# Nanobody mutants against an archaeal Holliday junction resolvase

Target, a Holliday junction resolvase from Archaea: MGKLKRGIAEEYLYKNKLQKSGNFVFRVAGSLSPADLIVVTKDKVKFIQVKYTKKKCYYFSRFDIEEWKNLKKLKEWNPNIEIEFVIIFKRGMGKKPRIVILRPSVDELPKKVEIPKD

Starting nanobody, numbered sequentially rather than by an antibody scheme: QVKLEESGGGLVQAGGSLRLSCAASGRTFSNLLMGWFRQTPGKERELVAAISPDGRDTHYADSVKGRFTISRDNAKSTVYLQMNSLKPEDTAVYYCAAFDLYTGPRYWGPGTQVTVSS

Structure prediction before any mutation:
């Protein structure tokens, strides 16, 4: 998986969902940004890190924890920035994915997140 | 720190064209997301167009789609706004904006006046 990472299709799907709401949304390679998606508005810029799983539970890795810490530092330093972790649970053909969004009010990432029940 | 300077504004008849330029200095230009905003008297500043650091992802306000084109030349540290089929409603001060995707601050130019006469 040289320069490609898992969940690129899911990142594009989520990007498209956000754009249908009228947002300017950019997908930027990780070497140029600490986040996968950038949303630009007149007042703020939102950094969104996207995670993907086909399982019913997502376990946060040490790498995920470090990413979250770094994004929170950006928010602390730049109040015009918003940050989110978005976990996409893919459920199979013909089914809508389930999504969990973690925002700045979360002090630490949990050990895991389960797929939301209907 | 990023310093931005717009040029290319002026008076033009409806149906005409103008090309705005924005020269950037200070930080590495190729890491910046660039945008154009405009403001008319008595109204809030609005986002007109934005372009990713590599130039491959662009977005436009609905009011200018098909008429305006944002582009960038990273070798010259310059972003452009080609404005075609101009309307009196496009009359505004146009501001260049830069956003550092890694550190988060947004920078503004002093603006350039565009006036479209009927």
């Amino acid at each position: 998986m040289g320069k490609l990472k898992r969940g690129i299709a899911e990142e594009y799907l989520y990007k498209n969902k956000l754009q249908k709401s009228g947002n300017f949304v950019f997908r930027v390679a990780g070497s140029l940004s600490p986040a996968d998606l950038i949303v630009v508005t007149k007042d703020k810029v939102k950094f969104i890190q996207v995670k993907y799983t086909k399982k019913k539970c997502y376990y946060f890795s040490r790498f995920d924890i470090e990413e979250w810490k770094n994004l929170k530092k950006l928010k602390e330093w730049n109040p015009n920035i918003e940050i989110e972790f978005v976990i996409i649970f893919k459920r199979g053909m013909g089914k809508k994915p389930r999504i969990v969004i973690l925002r700045p009010s979360v002090d630490e990432l949990p050990k895991k997140v389960e797929i939301p029940k209907d | 720190q990023v310093k931005l300077e717009e040029s290319g504004g002026g008076l033009v008849q409806a149906g005409g064209s103008l090309r705005l330029s924005c020269a950037a200095s200070g930080r590495t230009f190729s890491n910046l997301l660039m945008g154009w905003f405009r403001q008319t008297p008595g109204k809030e500043r609005e986002l007109v167009a934005a372009i990713s650091p590599d130039g491959r992802d662009t977005h436009y306000a609905d009011s200018v789609k098909g008429r305006f084109t944002i582009s960038r030349d990273n070798a010259k540290s310059t972003v452009y706004l080609q404005m075609n089929s101009l309307k009196p409603e496009d009359t505004a001060v146009y501001y260049c904006a830069a956003f550092d995707l890694y550190t988060g601050p947004r920078y503004w130019g002093p603006g350039t006046q565009v006036t479209v006469s009927s």

All structures and outcomes described here are computed, and none comes from an experiment.

## CDR3 and the surface beneath it

What does Phe99→Leu in the binder's CDR3 do to the starting design, our first reference?

Prediction: The mutation is expected to reduce affinity sharply. Phe99 rests against Val45 on a target strand, and with leucine the model finds no reliable binding mode. Leucine is still hydrophobic but smaller, so this particular design may depend on the ring's extra surface.

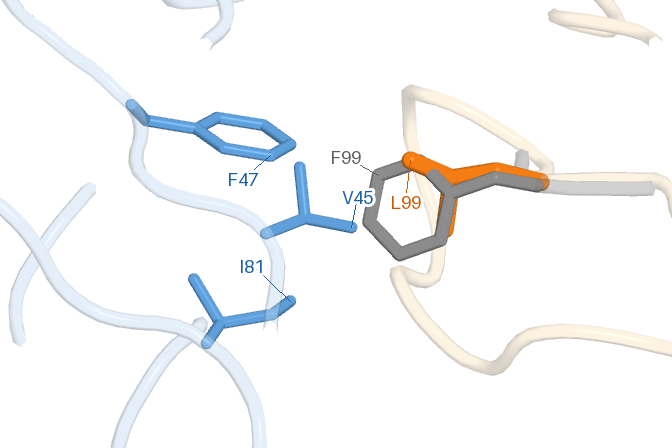
Phe99→Leu beside target Val45, Phe47 and Ile81, with the old side chain gray, the new one orange and target residues blue. Throughout, dashed lines are the polar contacts of just the one model drawn; the text goes by what most predictions agree on, which may be fewer bonds.

How does Gly104→Phe, further along CDR3, compare?

Prediction: It scores far below the reference. Gly104 only grazes the target's Asn78 and Ile81, and the mutant cannot be placed with confidence. Glycine allows backbone shapes that other residues disfavor, which may matter more here than added contact.

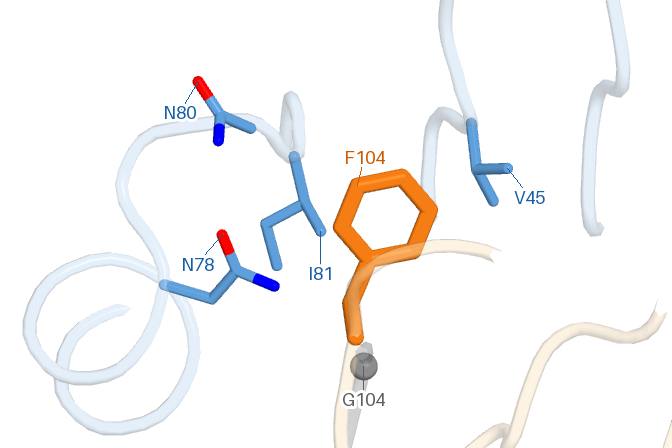
Gly104→Phe near target Val45, Asn78 and Ile81.

What if CDR2 and CDR3 change together, in Ser52→Lys/Gly104→Ser?

Prediction: Predicted affinity is much lower. Ser52 lies against the target's Phe26, and no dependable complex emerges once it and Gly104 are replaced. A long, charged lysine may fit poorly beside that ring, or CDR3 may miss its glycine; the pair does not separate these effects.

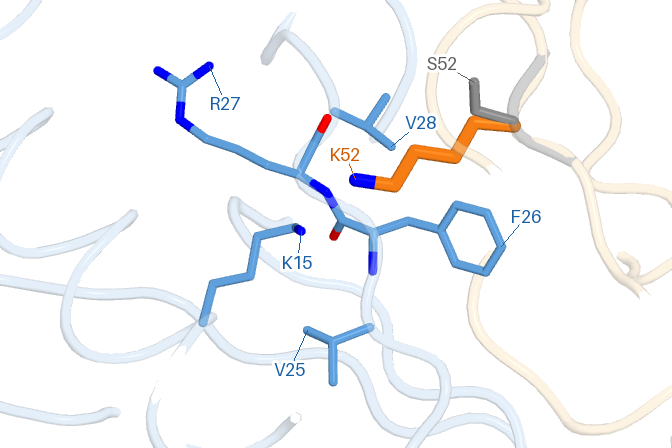
Ser52→Lys near target Lys15, Phe26 and Arg27, with the mutant laid onto the reference's pose.

What follows from Leu101→Asn in CDR3?

Prediction: The mutant is far less likely to bind, by the model. Leu101 covers Val28 and Ile38 on the target's strands, whereas the mutant has no well-defined position. A polar amide probably suits this greasy patch poorly, since those side chains offer it no hydrogen bonds.

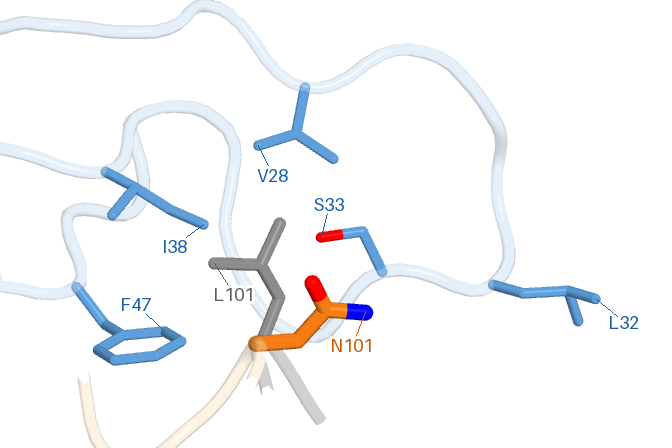
Leu101→Asn among target Val28, Leu32 and Ile38.

And Leu101→Phe, at the same position?

Prediction: The predicted effect is strongly negative. Leucine's packing against target Val28 and Ile38 again gives way to an uncertain complex. Phenylalanine is hydrophobic too, so shape seems to count: the site may accept an aliphatic chain more readily than a rigid ring.

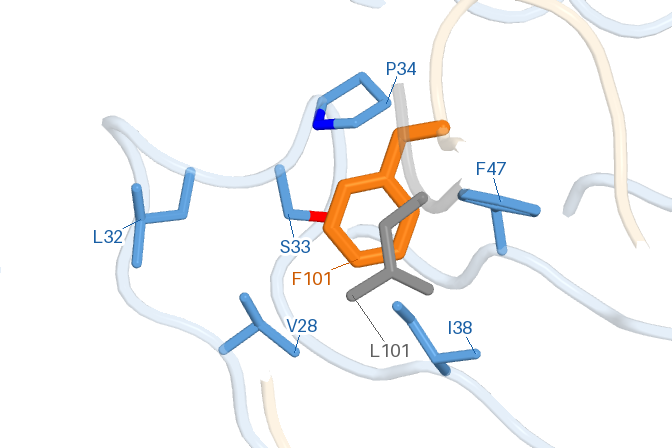
Leu101→Phe among target Val28, Pro34, Ile38 and Phe47.

How does Pro105→Asn in CDR3 fare?

Prediction: It is expected to enhance affinity, and the mutant becomes the reference. Pro105 merely brushes Asn78 in a target loop, while Asn105 forms a hydrogen bond with it. The backbone of the binder's Gly104 now bonds to Asn78 as well. The gain may come from the polar side chain, from releasing proline's constraint on the backbone, or both.

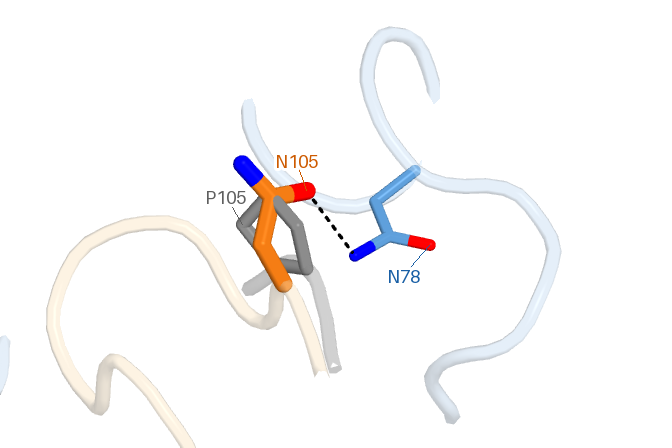
Pro105→Asn next to target Asn78.

With Asn105 in place, what does Gly104→Gln/Arg106→His do on either side of it?

Prediction: This mutant scores far below the reference. There, Gly104 bonds to target Asn78, and Arg106 donates hydrogen bonds to the backbone of target Thr41, Lys42 and Lys44. The mutant yields no trustworthy pose. Histidine lacks arginine's reach, but losing the glycine could be enough by itself.

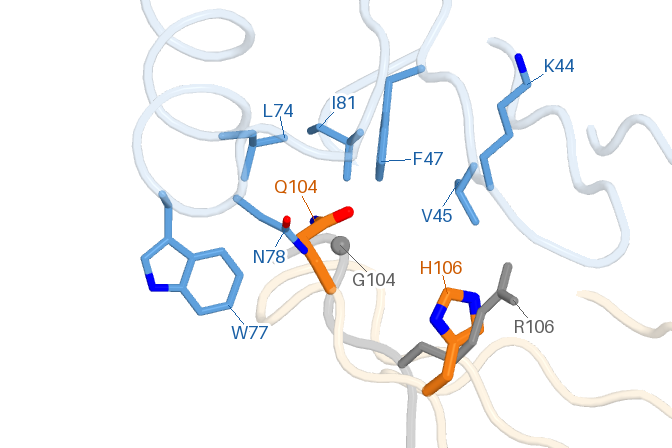
Gly104→Gln/Arg106→His with target Lys44, Val45, Asn78 and Ile81.

What is the effect of Ile51→Leu/Tyr102→Glu, in CDR2 and CDR3?

Prediction: A large drop in affinity is expected. Position 51 hardly meets the target's Phe26 with either residue. Tyr102, however, lies against target Leu32 and Pro34 and makes a backbone hydrogen bond with Leu32, while Glu102 only skims Leu74.

The binder's Asp57 also loses its salt bridge to target Lys15, and the bonds from Asn105 to Asn78 and from Arg106 to Lys44 disappear. Putting a charge where a ring covered nonpolar surface is the likelier cause, although neither mutation is tested alone.

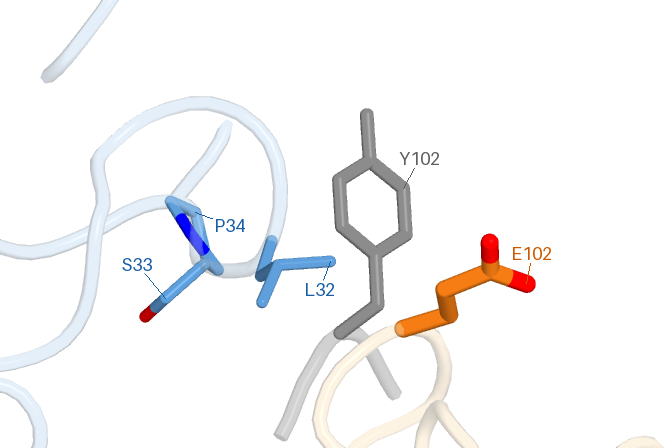
Tyr102→Glu beside target Leu32, Ser33 and Pro34.

What happens with Arg106→Phe alone?

Prediction: Predicted affinity falls far below that of the reference. Phe106 settles against target Asp43, Lys44 and Val45, but cannot make arginine's hydrogen bonds to the target backbone. The binder's Pro53 also leaves Leu32, and Leu101 leaves Val28. In this setting, the new packing apparently fails to repay those losses.

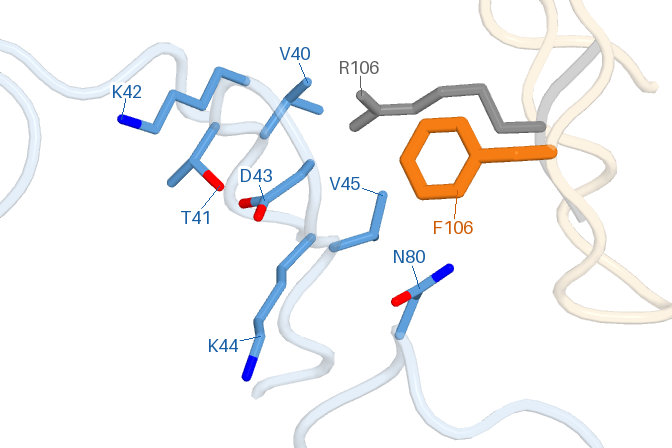
Arg106→Phe along the target stretch from Val40 to Val45.

## CDR1, CDR2 and the strand face

How does the CDR2 pair Ala50→Met/Asp57→Asn compare with the reference?

Prediction: It is much less likely to bind, by the model. Ala50 sits against target Phe24 and Phe26, while Asp57 touches Phe26 and forms a salt bridge with Lys15 on a target helix. The mutant has no convincing placement. Methionine could crowd the rings and neutral asparagine gives up the charge pairing, so either may be responsible.

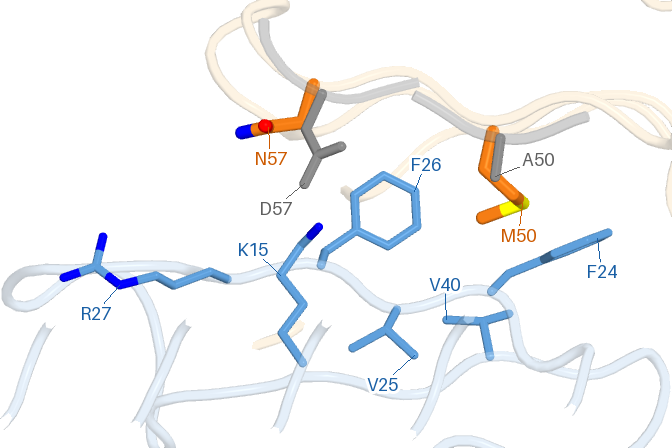
Ala50→Met/Asp57→Asn with target Lys15, Phe24 and Phe26.

What does Leu33→Gly/Ile51→Val, in CDR1 and CDR2, bring?

Prediction: The predicted effect is negative. Leu33 packs against target Phe26 and Val40, whereas glycine keeps no consistent contact. Val51, like isoleucine, stays at the fringe of Phe26. The binder's Phe37, Pro53 and Asp57 also lose their packing against Lys42, Leu32 and Phe26, respectively. Removing the hydrophobic side chain at 33 plausibly loosens the wider interface.

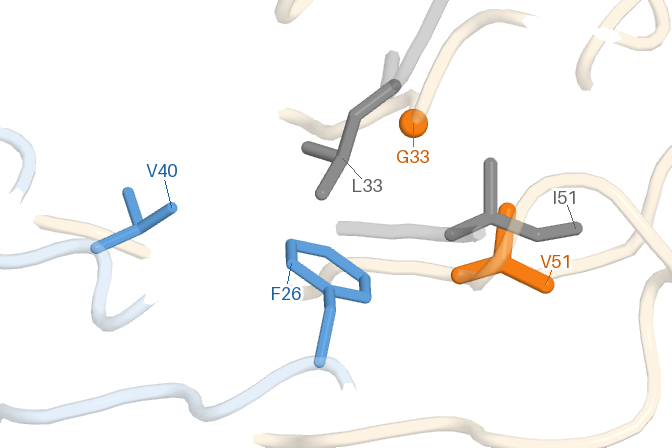
Leu33→Gly/Ile51→Val near target Phe26 and Val40.

What about Asp57→Ser/Gly104→Tyr?

Prediction: The pair is expected to reduce affinity greatly. The reference ties Asp57 to target Lys15 and the Gly104 backbone to Asn78, but the mutant's position is unresolved. Serine cannot form a salt bridge, and tyrosine restricts the backbone more than glycine does. Their separate contributions are unknown.

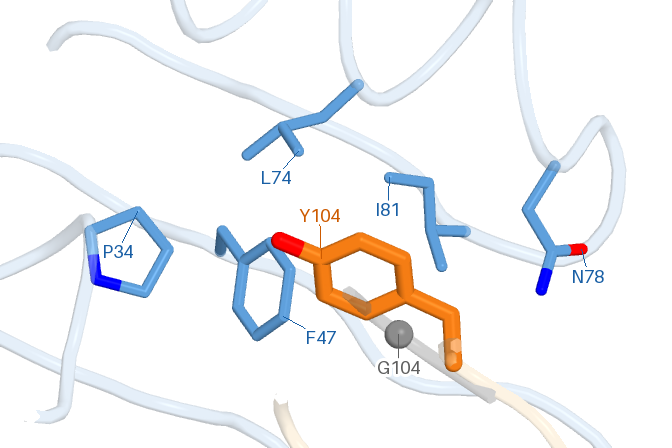
Gly104→Tyr among target Pro34, Phe47, Leu74, Asn78 and Ile81.

How does Leu33→Pro in CDR1 perform?

Prediction: It scores far below the reference. Leucine's contacts with target Phe26 and Val40 are not replaced by any reliable arrangement. Proline is nonpolar, but it reaches less far and lacks a backbone NH, so it may both undo the packing and distort the binder.

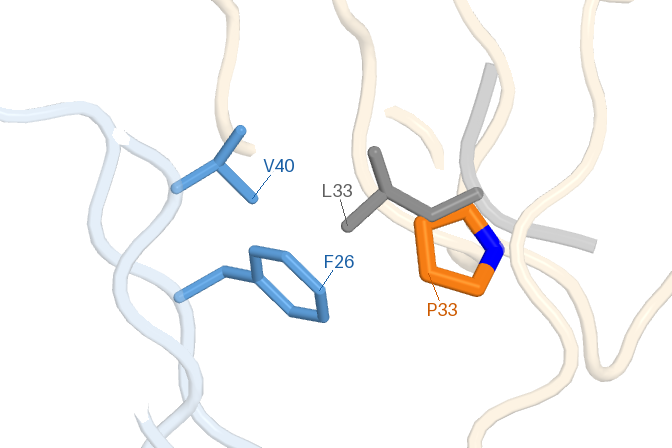
Leu33→Pro beside target Phe26 and Val40.

What does Ser52→Val/Arg106→Tyr do?

Prediction: Predicted affinity is far lower. Ser52 normally adjoins target Phe26 and Arg106 bonds to the backbone around Lys42; with both changed, the model cannot settle on a complex. Branched valine may be too bulky at 52, and tyrosine cannot reproduce arginine's bonding, but neither explanation is isolated.

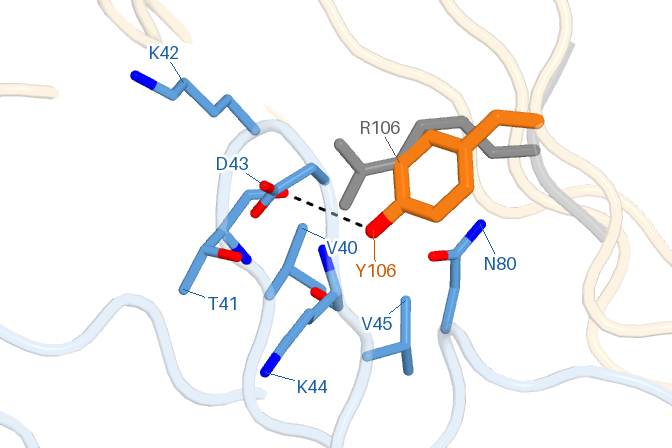
Arg106→Tyr near target Thr41, Lys42, Lys44 and Val45.

## The polar rim and the hydrophobic center

What is the outcome of Gly104→Arg in CDR3?

Prediction: The predicted effect is strongly negative. Arg104 keeps the backbone bond to target Asn78 and adds packing against Pro34, Phe47, Leu74 and Ile81, which the binder's Phe99 now also reaches. However, Asn105 loses its bond to Asn78, Arg106 loses its bond to Thr41, and Pro53 leaves Leu32.

A side chain can evidently be accommodated here, but seemingly at a cost to neighboring interactions. Placing a charge among nonpolar residues may add to the penalty.

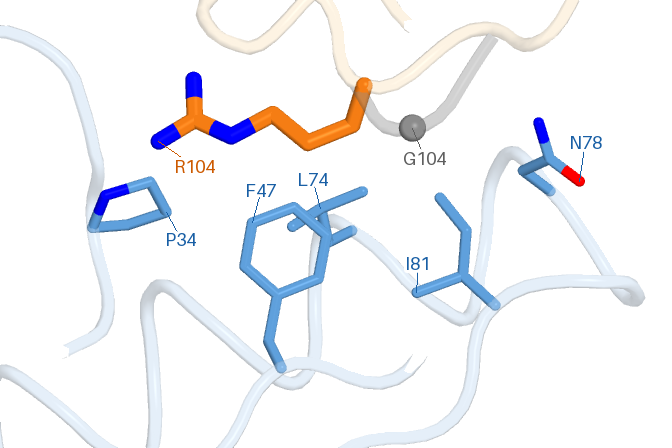
Gly104→Arg among target Pro34, Phe47, Leu74, Asn78 and Ile81.

How does Asp57→Glu/Arg106→Trp, in CDR2 and CDR3, fare?

Prediction: The mutant scores above the reference and replaces it, carrying Asn105 along. Glu57 keeps the Lys15 salt bridge and the Phe26 contact, and its longer side chain adds a hydrogen bond to the backbone of target Arg27. Trp106 exchanges arginine's backbone bonds for packing against Val45.

Elsewhere, the binder's Phe99 gains Ile81 and Tyr102 bonds to the backbone of Ser33, while the Pro53–Leu32, Leu101–Val28 and Asn105–Asn78 contacts lapse. Phenylalanine alone at 106 fares badly, so either tryptophan's larger ring suits the site better or Glu57 offsets a cost. The pair cannot tell us which.

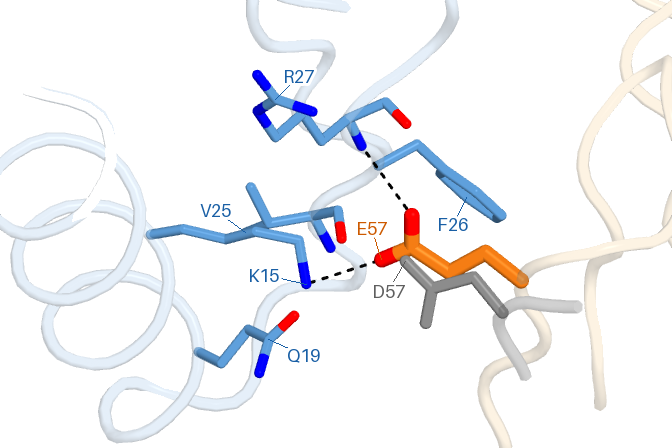
Asp57→Glu with target Lys15, Phe26 and Arg27.

On this reference, what does Leu101→Met/Asn105→Arg in CDR3 do?

Prediction: Predicted affinity is essentially unchanged, and the reference stays. Leu101 here touches target Ser33 and Ile38; flexible methionine keeps both and extends to Val28, Leu32 and Phe47. Position 105 only grazes Asn78 with either residue, and the binder's Trp106 picks up Val40. The broader contact brings no net gain, though the two mutations could be cancelling out.

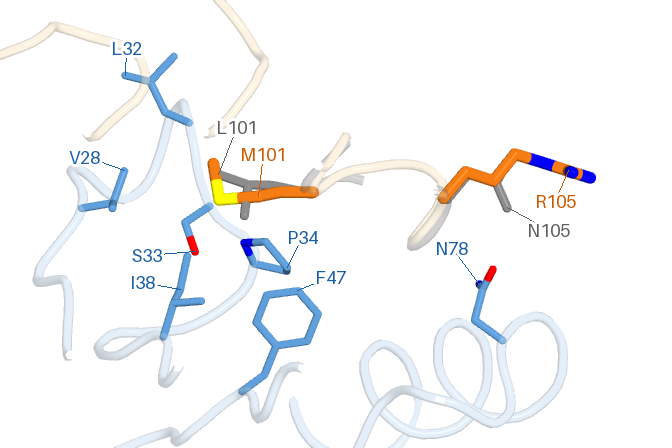
Leu101→Met/Asn105→Arg with target Val28, Leu32, Ile38, Phe47 and Asn78.

What follows from Ser52→Glu/Glu57→Ser, a swap within CDR2?

Prediction: The mutant is far less likely to bind, by the model. Ser52 adjoins target Phe26 and Glu57 engages Lys15, Phe26 and Arg27, but the swapped version has no credible pose. Net charge is the same, so placement appears to matter: the acid leaves its lysine partner for a spot against an aromatic ring.

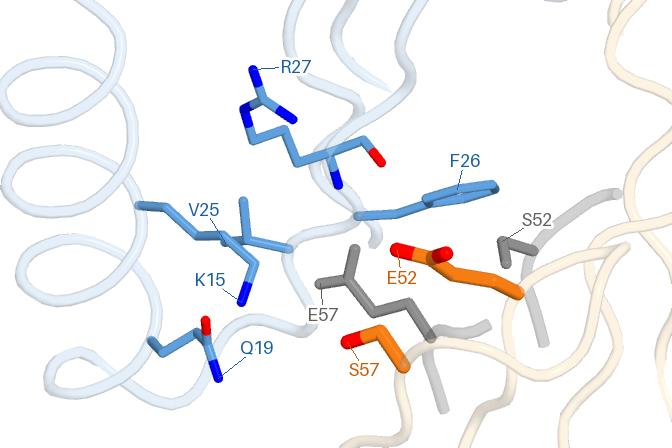
Ser52→Glu/Glu57→Ser near target Lys15, Phe26 and Arg27.

What does Leu33→Ile/Phe99→Leu, in CDR1 and CDR3, do?

Prediction: It is expected to enhance affinity, and both mutations are kept. Ile33 stays on target Phe26 and trades Val40 for Ile38. Leu99 retains Val45 but gives up phenylalanine's contacts with Phe47 and Ile81. The binder's Trp106 gains Val40, Pro53 returns to Leu32 and Asn105 bonds to Asn78 again, while Tyr102 loses its bond to Ser33.

Phe99→Leu alone is strongly unfavorable in the starting design, so its effect seems to depend on its surroundings. Ile33 and Trp106 may help cover the same hydrophobic face, but neither new mutation can take the credit alone.

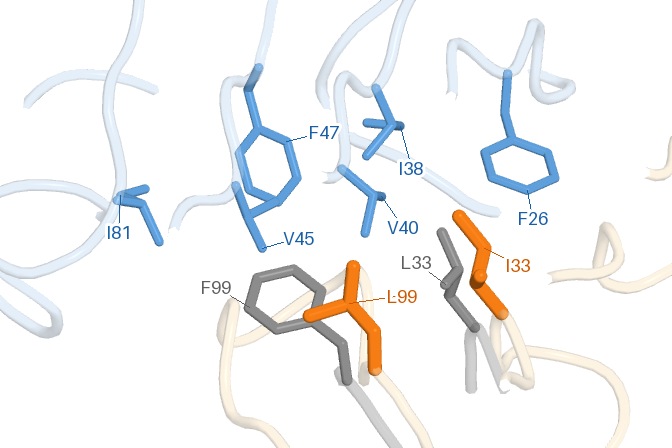
Leu33→Ile/Phe99→Leu with target Phe26, Ile38, Val40, Val45 and Phe47.

## The whole interface

The best design overall carries Leu33→Ile/Asp57→Glu/Phe99→Leu/Pro105→Asn/Arg106→Trp. It scores far above the starting nanobody, and its interface is predicted with confidence.

Its sequence is: QVKLEESGGGLVQAGGSLRLSCAASGRTFSNLIMGWFRQTPGKERELVAAISPDGRETHYADSVKGRFTISRDNAKSTVYLQMNSLKPEDTAVYYCAALDLYTGNWYWGPGTQVTVSS

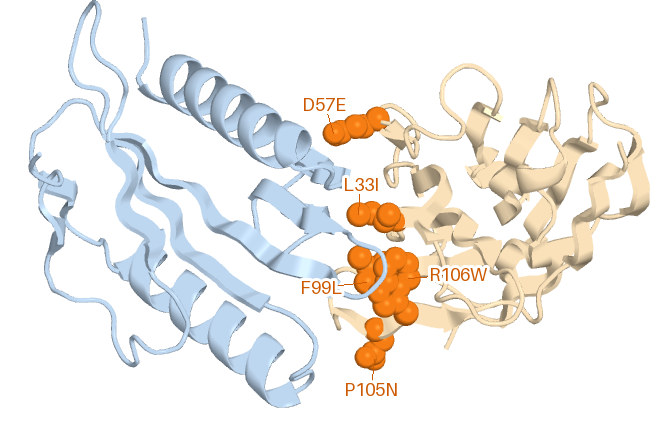
The final complex, with the target pale blue, the binder pale orange and the side chains that differ from the start shown as orange spheres.

## What this target wants from a binder

The predictions favor close hydrophobic cover of the target's strands, especially Phe24, Phe26, Val28, Ile38, Val40 and Val45. On the binder, this means leucine or isoleucine at 33 and an aliphatic chain at 101, with small Ala50 and Ser52 against the target's aromatic rings. Tyr102 extends the cover to Leu32 and Pro34. Leu99 and Trp106 share Val45, but are supported only in combination with other mutations.

Around that center, the model prefers an acid at binder position 57 to meet target Lys15, with glutamate also reaching the Arg27 backbone. Near target Asn78, it favors glycine at 104 and asparagine over proline at 105. The binder's Phe37, Glu44, Leu47 and His59 are never varied, but contribute throughout the modelled start and finish: Phe37 and Glu44 meet target Lys42, Leu47 covers Phe24 and Val40, and His59 bonds to the Val25 backbone.

The predictions argue against replacing Gly104, putting glycine or proline at 33, using asparagine or phenylalanine at 101, and placing phenylalanine alone at 106. On evidence from paired mutations only, they also disfavor enlarging 50 or 52, neutralizing 57 and putting an acid at 102. Added contacts do not by themselves raise predicted affinity, so each side chain needs to be judged together with its neighbors.